Student: One lysine on the target, pheromone-binding protein Gp-9, catches my eye: it is a positive charge beside a greasy patch, and the starting minibinder sets an aspartate against it. Here are the two chains.

Target sequence: MKVLAFCACSLALASFSSAGTTGERLKQALSNEDSFDTCMSENNMTTLDFYTKSEIIDNEYAKPGNEEKRRQNGCTLECLLREEGLMVGSEIKEHKVHAEISRKMDGNPKEAKAHKIARDCIREVSGITQECEKGFSLFVCIVKATHKATKHDEHE

Starting binder sequence: QKKKKKKKKKKKLEEIAQELFMKYGLSFVAYFILLIYIDDIDDDDDDDDAIEEFIELAIFLAN

In silico complex, binder last:
Amino acid sequence: MKVLAFCACSLALASFSSAGTTGERLKQALSNEDSFDTCMSENNMTTLDFYTKSEIIDNEYAKPGNEEKRRQNGCTLECLLREEGLMVGSEIKEHKVHAEISRKMDGNPKEAKAHKIARDCIREVSGITQECEKGFSLFVCIVKATHKATKHDEHE
Amino acid sequence: QKKKKKKKKKKKLEEIAQELFMKYGLSFVAYFILLIYIDDIDDDDDDDDAIEEFIELAIFLAN
């Protein structure tokens, strides 16, 4: 039985449910892992609890009243990083991150940008010792850095 | 009109990327690469083509 629940998530999958091959390939590539569901459940996360990019860019996450939501997002993110082997305990495994970037982007002209952003953000958060804060801060750093790394910084 | 259409396209792709990572377990590095792709999009392609190319990229990165 396929998942019938309407997670807030499936706009692309819904668009491709009638497309056939591409949608099937995406679903297969992204087959759910029990570890993903575990990470969400352990932290009482739903898809509605994720911060959006604009909430990150506009620093809405930092306003008073967001403490629990930041913790939930951070703990879930660290759980996912650990499941991928990119985080062990509270340590982000920088060389594994770079190895994955190299493997996935070999020959891509944006590869150097990806290595730089990853290096800078991992090091920026390396001193954070509070669990769940390091993962959340890494996520925030990545989102902000990719936004700023667009050529010309389109302010106007 | 063109600016509004580009903003809507990026927002849709951002929503897709976040769902792939936060709901379907796309790896962190794959998600990170998708973010770079979204914010580096400069030309104004057809929406359906852009989404299809994005999904193909996500499939590639998932492997």
């Amino acid at each position: 039985m396929k998942v019938l629940a309407f997670c807030a998530c499936s706009l692309a999958l819904a668009s491709f449910s009638s497309a056939g091959t591409t949608g099937e390939r995406l679903k297969q590539a992204l087959s759910n892992e029990d570890s993903f569901d575990t990470c969400m459940s352990e932290n009482n996360m739903t898809t509605l609890d994720f911060y959006t990019k604009s909430e990150i860019i506009d620093n809405e996450y930092a306003k008073p009243g967001n403490e629990e939501k930041r913790r939930q997002n951070g703990c879930t993110l660290e759980c996912l990083l650990r499941e991928e082997g990119l985080m062990v305990g509270s340590e982000i495994k920088e060389h594994k991150v770079h190895a994955e970037i190299s493997r996935k982007m070999d020959g891509n002209p944006k590869e150097a940008k990806a290595h730089k952003i990853a290096r800078d953000c991992i090091r920026e958060v390396s001193g954070i010792t509070q669990e769940c804060e390091k993962g959340f801060s890494l996520f925030v750093c990545i989102v902000k850095a990719t936004h700023k790394a667009t050529k010309h910084d389109e302010h106007e | 009109q063109k600016k509004k259409k580009k903003k809507k396209k990026k927002k849709k792709l951002e929503e897709i990327a976040q769902e792939l990572f936060m709901k379907y377990g796309l790896s962190f590095v794959a998600y990170f690469i998708l973010l770079i792709y979204i914010d580096d999009i400069d030309d104004d392609d057809d929406d359906d083509d852009a989404i299809e190319e994005f999904i193909e990229l996500a499939i590639f990165l998932a492997n």

That lysine is the target's K110, and the aspartate is the binder's D40. What else holds the two together?

Tutor: In the model, three binder helices lie on the target. On helix 1, E14 forms a salt bridge with the target's K53. On helix 2, F28 and F32 sit among greasy residues such as L81, I142 and I101, and D40 pairs with K110. On helix 3, E56 pairs with R25. All of this is computed: a structure prediction model supplies the poses, and its own score for the interface, not an experiment, decides which design counts as better. I'll call the best design so far the parent.

Student: Start with L20->N on helix 1 and D40->Y on helix 2. L20 lies lightly against the target's L26 and L30, while D40 holds K110. What happens?

Tutor: This design is expected to be a much weaker binder, so the parent stays. The model no longer places the binder with confidence, so there are no new contacts to read. A likely factor is that tyrosine lacks the negative charge D40 offers K110, though L20->N changes too, and the two aren't separated.

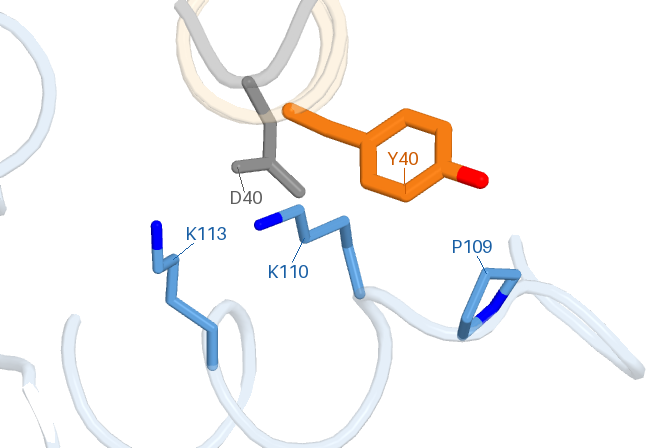
Close-up of D40->Y near the target's P109, K110 and K113, with the old side chain gray, the new one orange and the target's residues blue. Only one of the repeated predictions is pictured each time, with dashes for its possible hydrogen bonds; the text goes by what most predictions agree on, which may be fewer bonds.

Student: Next, S27->K, in the loop before helix 2, with I55->F on helix 3. S27 lightly touches the target's E84 and K104; I55 rests on F16 and L26.

Tutor: Binding is predicted to stay about the same, and the parent is kept. K27 now lies against E84, a plausible match of opposite charges. F55 trades F16 and L26 for T22, while its neighbour A58 picks up L26. The gains and losses seem to offset each other.

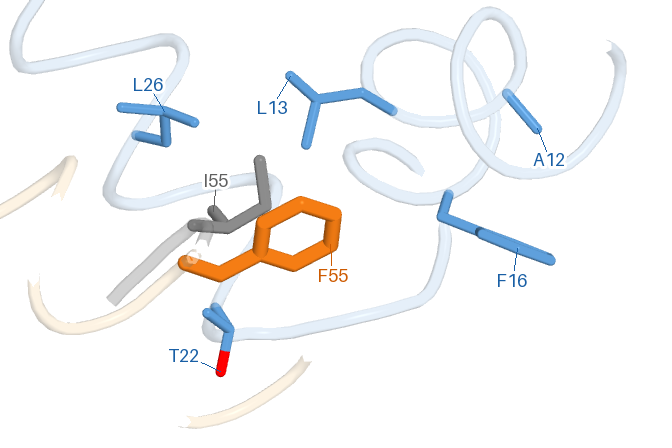
Close-up of I55->F with the target's A12, L13, F16, T22 and L26.

Student: What about M22->V on helix 1 and A62->S near the end of helix 3? M22 touches the target's F50 and F139, and A62 only grazes A29 and L30.

Tutor: Together they are predicted to improve binding, and this design becomes the parent. V22 gives up F139 but meets F36 and T47 while keeping F50. S62 sits more firmly on A29 and L30. Nearby, F21 gains F36, F50 and L80. Perhaps the compact valine lets the aromatic cluster close up, but the pair can't be split to prove it.

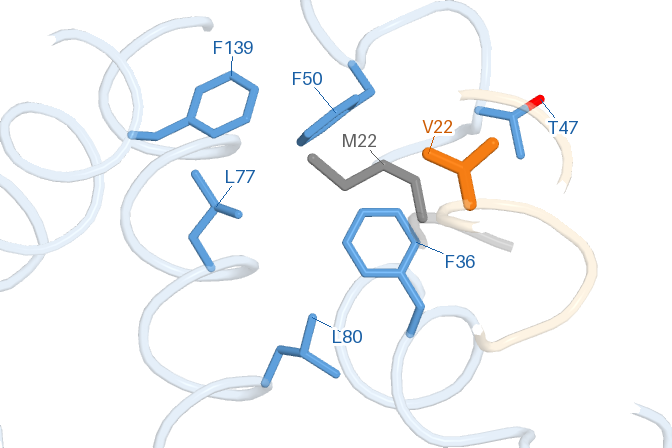
Close-up of M22->V with the target's F36, T47, F50, L77, L80 and F139.

Student: Now K10->H on helix 1, which has no steady partner, and F60->R on helix 3, which just brushes the target's K104.

Tutor: No real change is predicted, and the parent stays. H10 makes only a faint contact with T150, and R60 loses the slight one to K104. Neither position carries much of the interface, which probably explains the flat result.

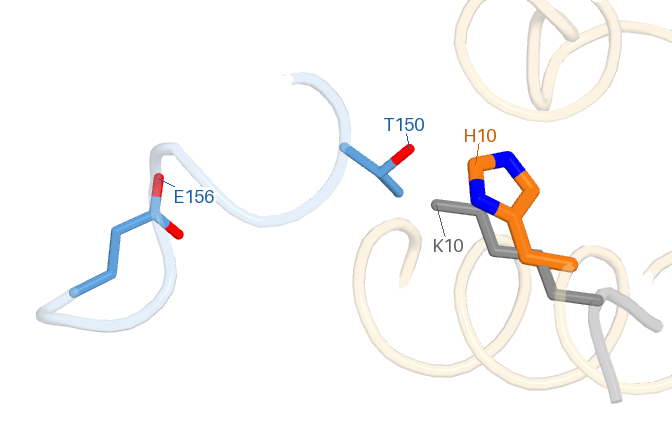
Close-up of K10->H with the target's T150 and E156.

Student: Then Q18->N on helix 1 and F28->D on helix 2. Q18 lies on the target's T52. F28 sits among L81, L138 and I142, and its backbone hydrogen-bonds to E84.

Tutor: Binding is predicted to weaken badly; the parent is unchanged. The confident pose is lost. The likeliest reason is that aspartate puts a negative charge where the target offers greasy side chains, although Q18->N comes along with it.

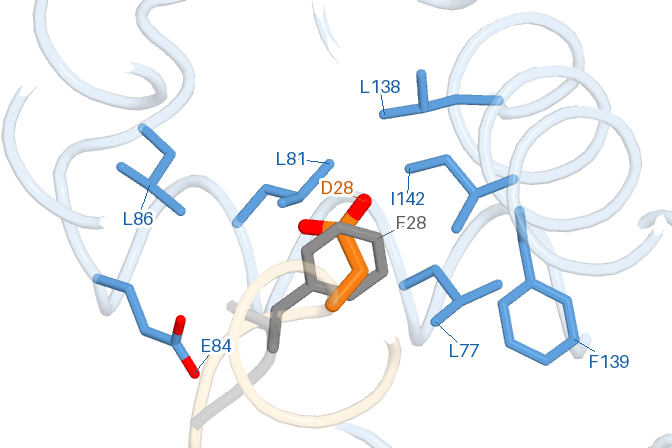
Close-up of F28->D, laid onto the earlier design's pose, with the target's L77, L81, E84, L86, L138, F139 and I142.

Student: How about G25->Y in the loop after helix 1, and Y31->K on helix 2? G25 barely meets the target's E33, and Y31 stacks up against F139.

Tutor: This one is expected to hurt a great deal, so the parent holds. Again no trustworthy pose remains. Lysine can't offer F139 the aromatic surface that Y31 does, which may be part of it, but bulk at G25 could matter as well.

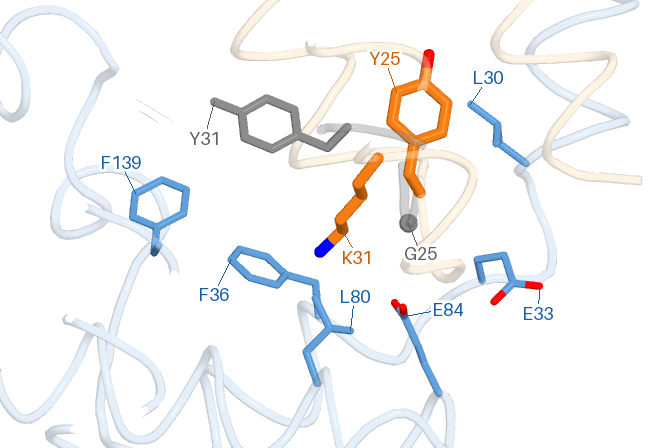
Close-up of G25->Y and Y31->K, laid onto the earlier design's pose, with the target's L30, E33, F36, L80, E84 and F139.

Student: Let me try K6->R, at the far end of helix 1 with no steady contact, and F21->L, in the middle of that helix against the target's F36, F50, L77 and L80.

Tutor: Binding is predicted to hold level, and the parent stays. L21 keeps F36 and F50 but drops L77 and L80, and L20 lets go of L26. In exchange, D39 gains a hydrogen bond to T150, and R6 brushes E154. Leucine is still greasy, which may be why the site tolerates it.

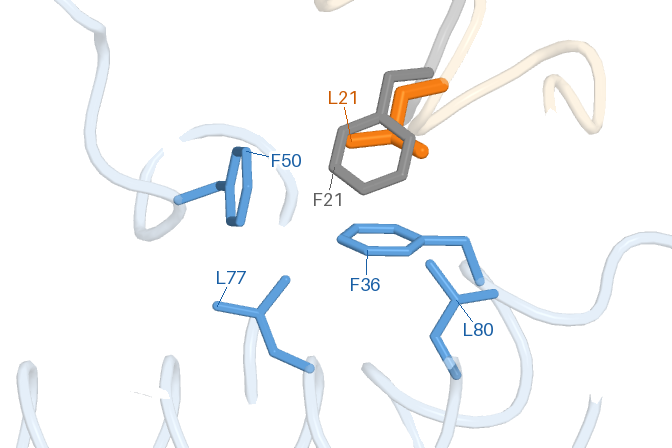
Close-up of F21->L with the target's F36, F50, L77 and L80.

Student: And going larger, F21->W, together with D39->E on helix 2, where D39 touches the target's T146 and T150?

Tutor: It comes out about even, so the parent is retained. W21 keeps all four of F21's partners and adds F139. E39 leaves T146 and T150 for a salt bridge with K53 and a contact with H147. The contacts look richer, yet they don't explain why the prediction fails to rise.

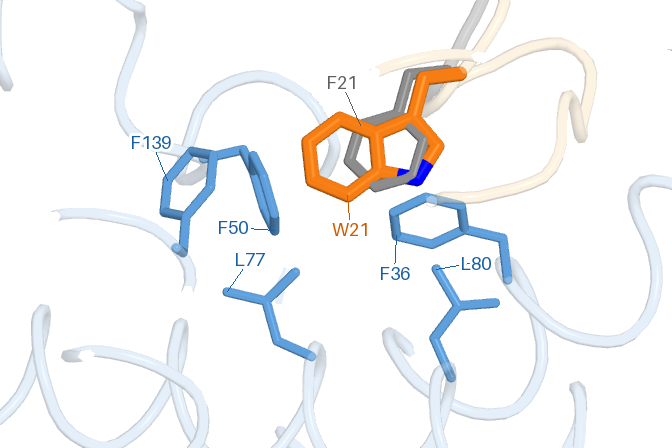
Close-up of F21->W with the target's F36, F50, L77, L80 and F139.

Student: Next come I16->L, with no steady partner on helix 1, and Q18->H, starting from Q18's contact with the target's T52.

Tutor: Little difference is expected, and the parent remains. L16 now reaches L13, and H18 touches F50 as well as T52, plausibly because its ring suits an aromatic neighbour. On helix 3, I59 gains A29 while I55 loses T22 and L26.

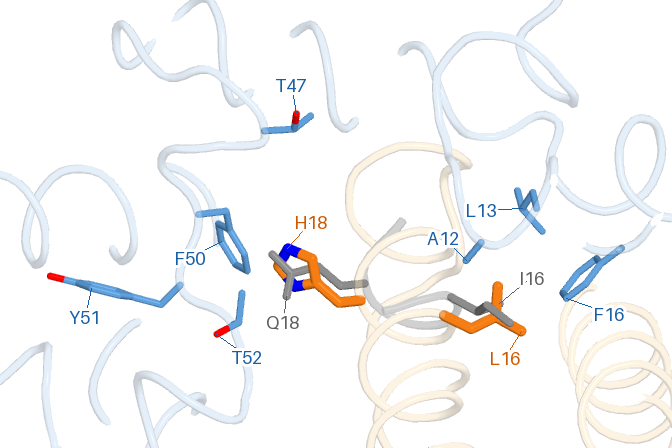
Close-up of Q18->H and I16->L with the target's A12, L13, F16, T47, F50, Y51 and T52.

Student: On helix 3, what do I55->M and E56->R do? I55 lies on the target's T22 and L26, and E56 pairs with R25.

Tutor: Binding is predicted to be nearly unchanged; the parent stays. M55 moves to F16, and Y24 also finds F16. R56 gives up the salt bridge and just grazes T22. I would have expected losing that charge pair to cost something, and the contacts don't show why it doesn't.

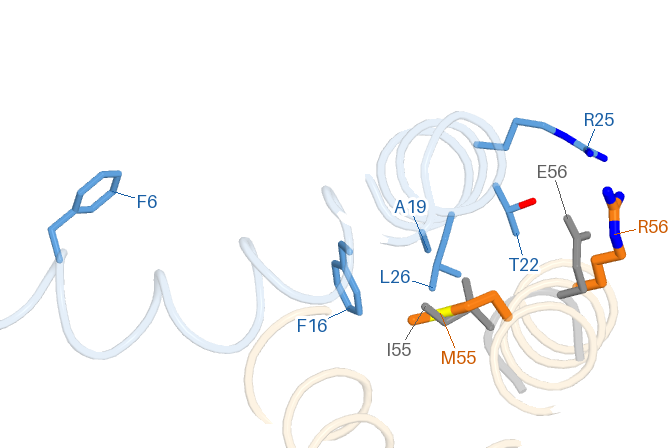
Close-up of I55->M and E56->R with the target's F6, F16, A19, T22, R25 and L26.

Student: Now the two ends of the binder: K3->H, lightly touching the target's E154, and N63->T, lightly touching R103 and K104.

Tutor: The prediction scarcely moves, and the parent is kept. H3 loses its faint touch on E154, and T63 keeps only R103. Both contacts are slight to begin with, so there is probably little to lose.

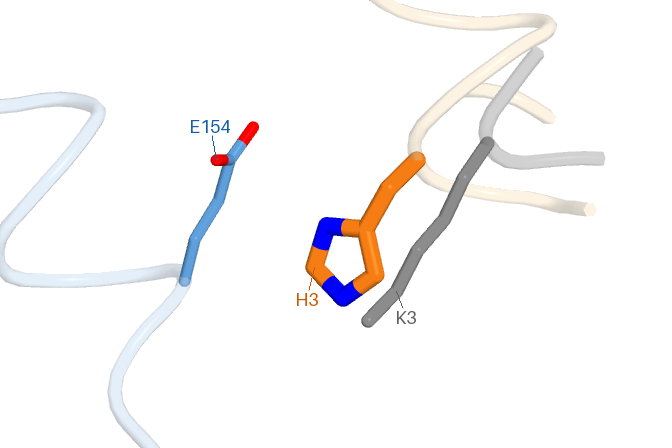
Close-up of K3->H with the target's E154.

Student: V22->L on helix 1 and V29->Y on helix 2: V22 nestles against the target's F36, T47 and F50, and V29 against E100, I101 and K104.

Tutor: The result is expected to be a far weaker binder, and the parent stands. No reliable pose survives. Both new side chains are larger, so crowding is a fair guess, but the design can't say which position suffers.

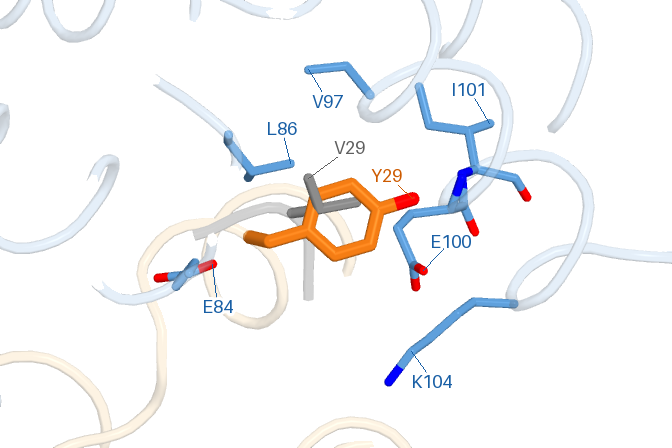
Close-up of V29->Y with the target's E84, L86, V97, E100, I101 and K104.

Student: What of K12->Q on helix 1, which has no steady contact, and L35->V on helix 2, resting on the target's T146?

Tutor: Binding is predicted to be severely impaired, so the parent is unchanged. Oddly, the contacts look fine: Q12's side chain gains a hydrogen bond to the backbone of L4, and V35 still rests on T146. They don't explain the drop.

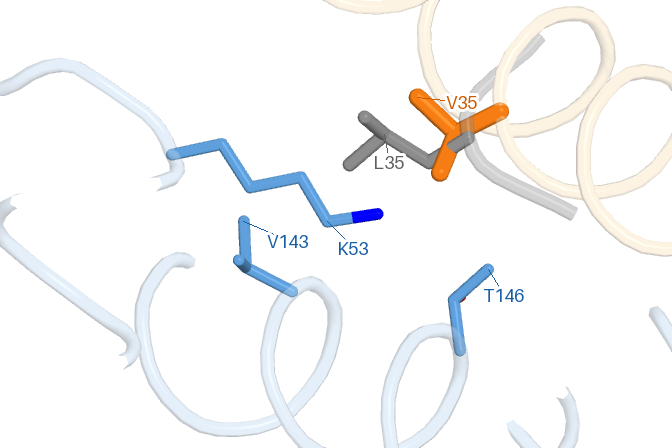
Close-up of L35->V with the target's K53, V143 and T146.

Student: Then F21->V, a smaller replacement than the ones before, with I36->Y on helix 2. I36 lies on the target's K110, A114 and T146.

Tutor: A large loss is predicted, and the parent stays. The pose dissolves. Valine may be too small to fill F21's place among F36, F50, L77 and L80, but I36->Y is an equally open suspect.

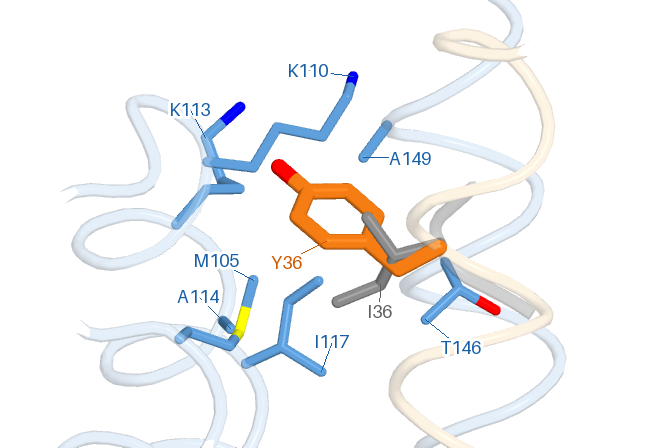
Close-up of I36->Y with the target's M105, K110, K113, A114, I117, T146 and A149.

Student: E14->R swaps the charge facing the target's K53, and I59->L alters a helix 3 contact with R25 and L26. Where does that lead?

Tutor: It is predicted to weaken binding, so the parent remains. R14 still lies on K53, but the salt bridge is replaced by two positive charges close together, which probably repel. L59 keeps R25 and L26 and adds T22, so its contacts give no sign of harm.

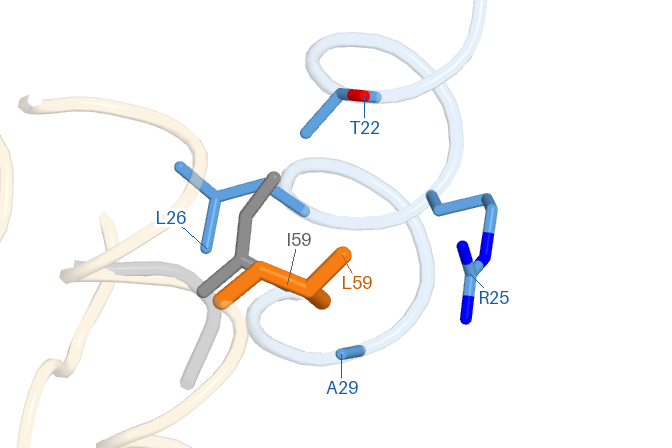
Close-up of I59->L with the target's T22, R25, L26 and A29.

Student: Could K3->Y and V22->Y do something useful? K3 grazes the target's E154, and V22 has F36, T47 and F50.

Tutor: This design is expected to be a weaker binder, and the parent is kept. Y22 holds F50, adds F139 and hydrogen-bonds through its side chain to the backbone of Y51, but F36 and T47 are lost. F21 also leaves F36 and F50 for F139, and Q18 loses T52. Tyrosine's bulk probably disturbs its neighbours. Y3 merely brushes E156.

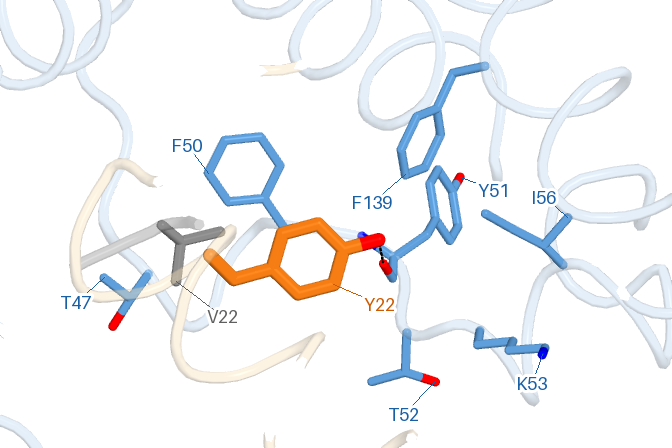
Close-up of V22->Y with the target's T47, F50, Y51, T52, K53, I56 and F139.

Student: Two earlier mutations now come as a pair: Q18->H, facing the target's T52, and D39->E, facing T146 and T150.

Tutor: The pair is predicted to strengthen binding, and it becomes the parent. H18 touches F50 as well as T52. E39 forms a salt bridge with K53, lies against H147 and K148, and hydrogen-bonds through its side chain to K148's backbone. Its negative charge plausibly suits this lysine-rich edge. Each mutation came out level in other company, so the credit belongs to the pair.

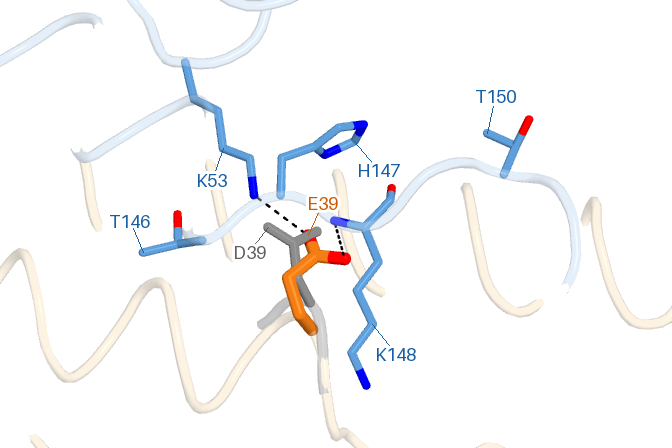
Close-up of D39->E with the target's K53, T146, H147, K148 and T150.

Student: Still on helix 1: E19->I, where E19 barely meets the target's C9 and S10, and V22->L, at the spot against F36, T47 and F50.

Tutor: Binding is predicted to weaken, so the parent stays. I19 finds F6, but L22 keeps only F50. F21 loses F36, A30 loses K104 and I36 loses T146, against gains by K23 on F36, L26 on L30 and F28 on L138. Leucine's extra size may unsettle the packing, though E19->I could contribute.

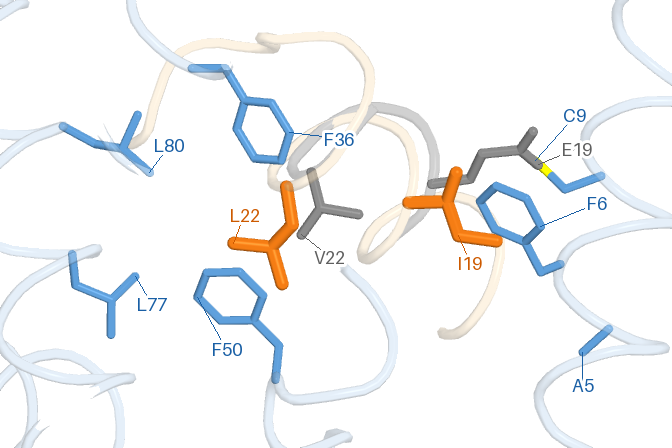
Close-up of V22->L and E19->I with the target's A5, F6, C9, F36, F50, L77 and L80.

Student: And V29->I on helix 2, against the target's E100 and I101, with D48->E on helix 3, which touches nothing steadily?

Tutor: Binding is expected to stay much as it was, and the parent is retained. I29 adds L86 and K104, and F28 gains F139, but A30 loses K104 and E39 loses its hydrogen bond to K148's backbone. Those changes may cancel. E48 remains without a steady contact.

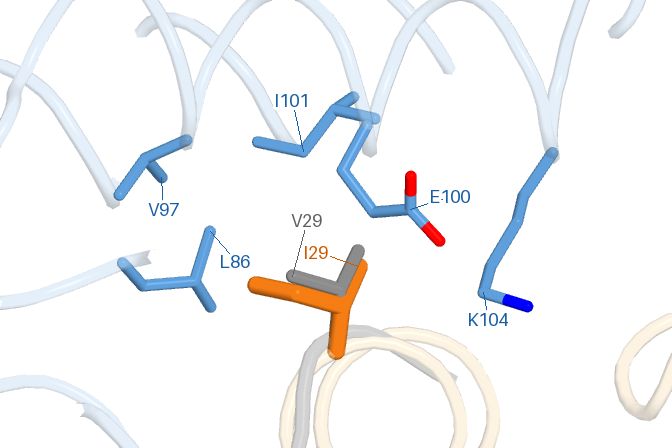
Close-up of V29->I with the target's L86, V97, E100, I101 and K104.

Student: So which design finishes as the best?

Tutor: The one carrying M22->V, A62->S, Q18->H and D39->E. It is predicted to be a far stronger binder than the start.

Final binder sequence: QKKKKKKKKKKKLEEIAHELFVKYGLSFVAYFILLIYIEDIDDDDDDDDAIEEFIELAIFLSN

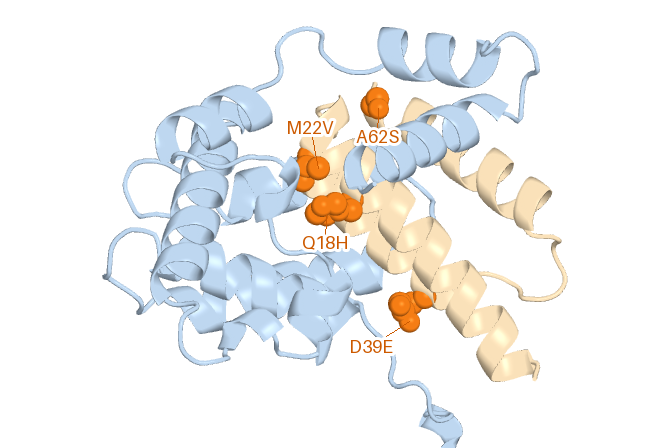
The whole final complex, with the target pale blue, the binder pale orange and the side chains that differ from the start as orange spheres.

Student: What, then, does this target want from a binder?

Tutor: The predictions favor acids facing its lysines: E14 and E39 toward K53, and D40 toward K110. Reversing the charge at 14 or removing it at 40 goes with weaker predictions, each time beside a second mutation. E56 pairs with R25, yet its loss shows no predicted cost.

Between the charges, they favor greasy side chains. F28 and F32 fill the pocket around L81, I101 and I142; a charge at 28 appears only in a failed design, and F32 is never tested. Position 21 accepts phenylalanine, leucine or tryptophan, while valine appears only in a failed pair. At 22, compact valine looks best against F36, T47 and F50: methionine, leucine and tyrosine all sit in lower-ranked designs, though always with a partner mutation. At 29, valine or isoleucine serves, and tyrosine is best avoided. The aromatic Y31 against F139 also looks worth keeping.

The tips of the binder matter little in these predictions, so the effort belongs in the middle of helices 1 and 2.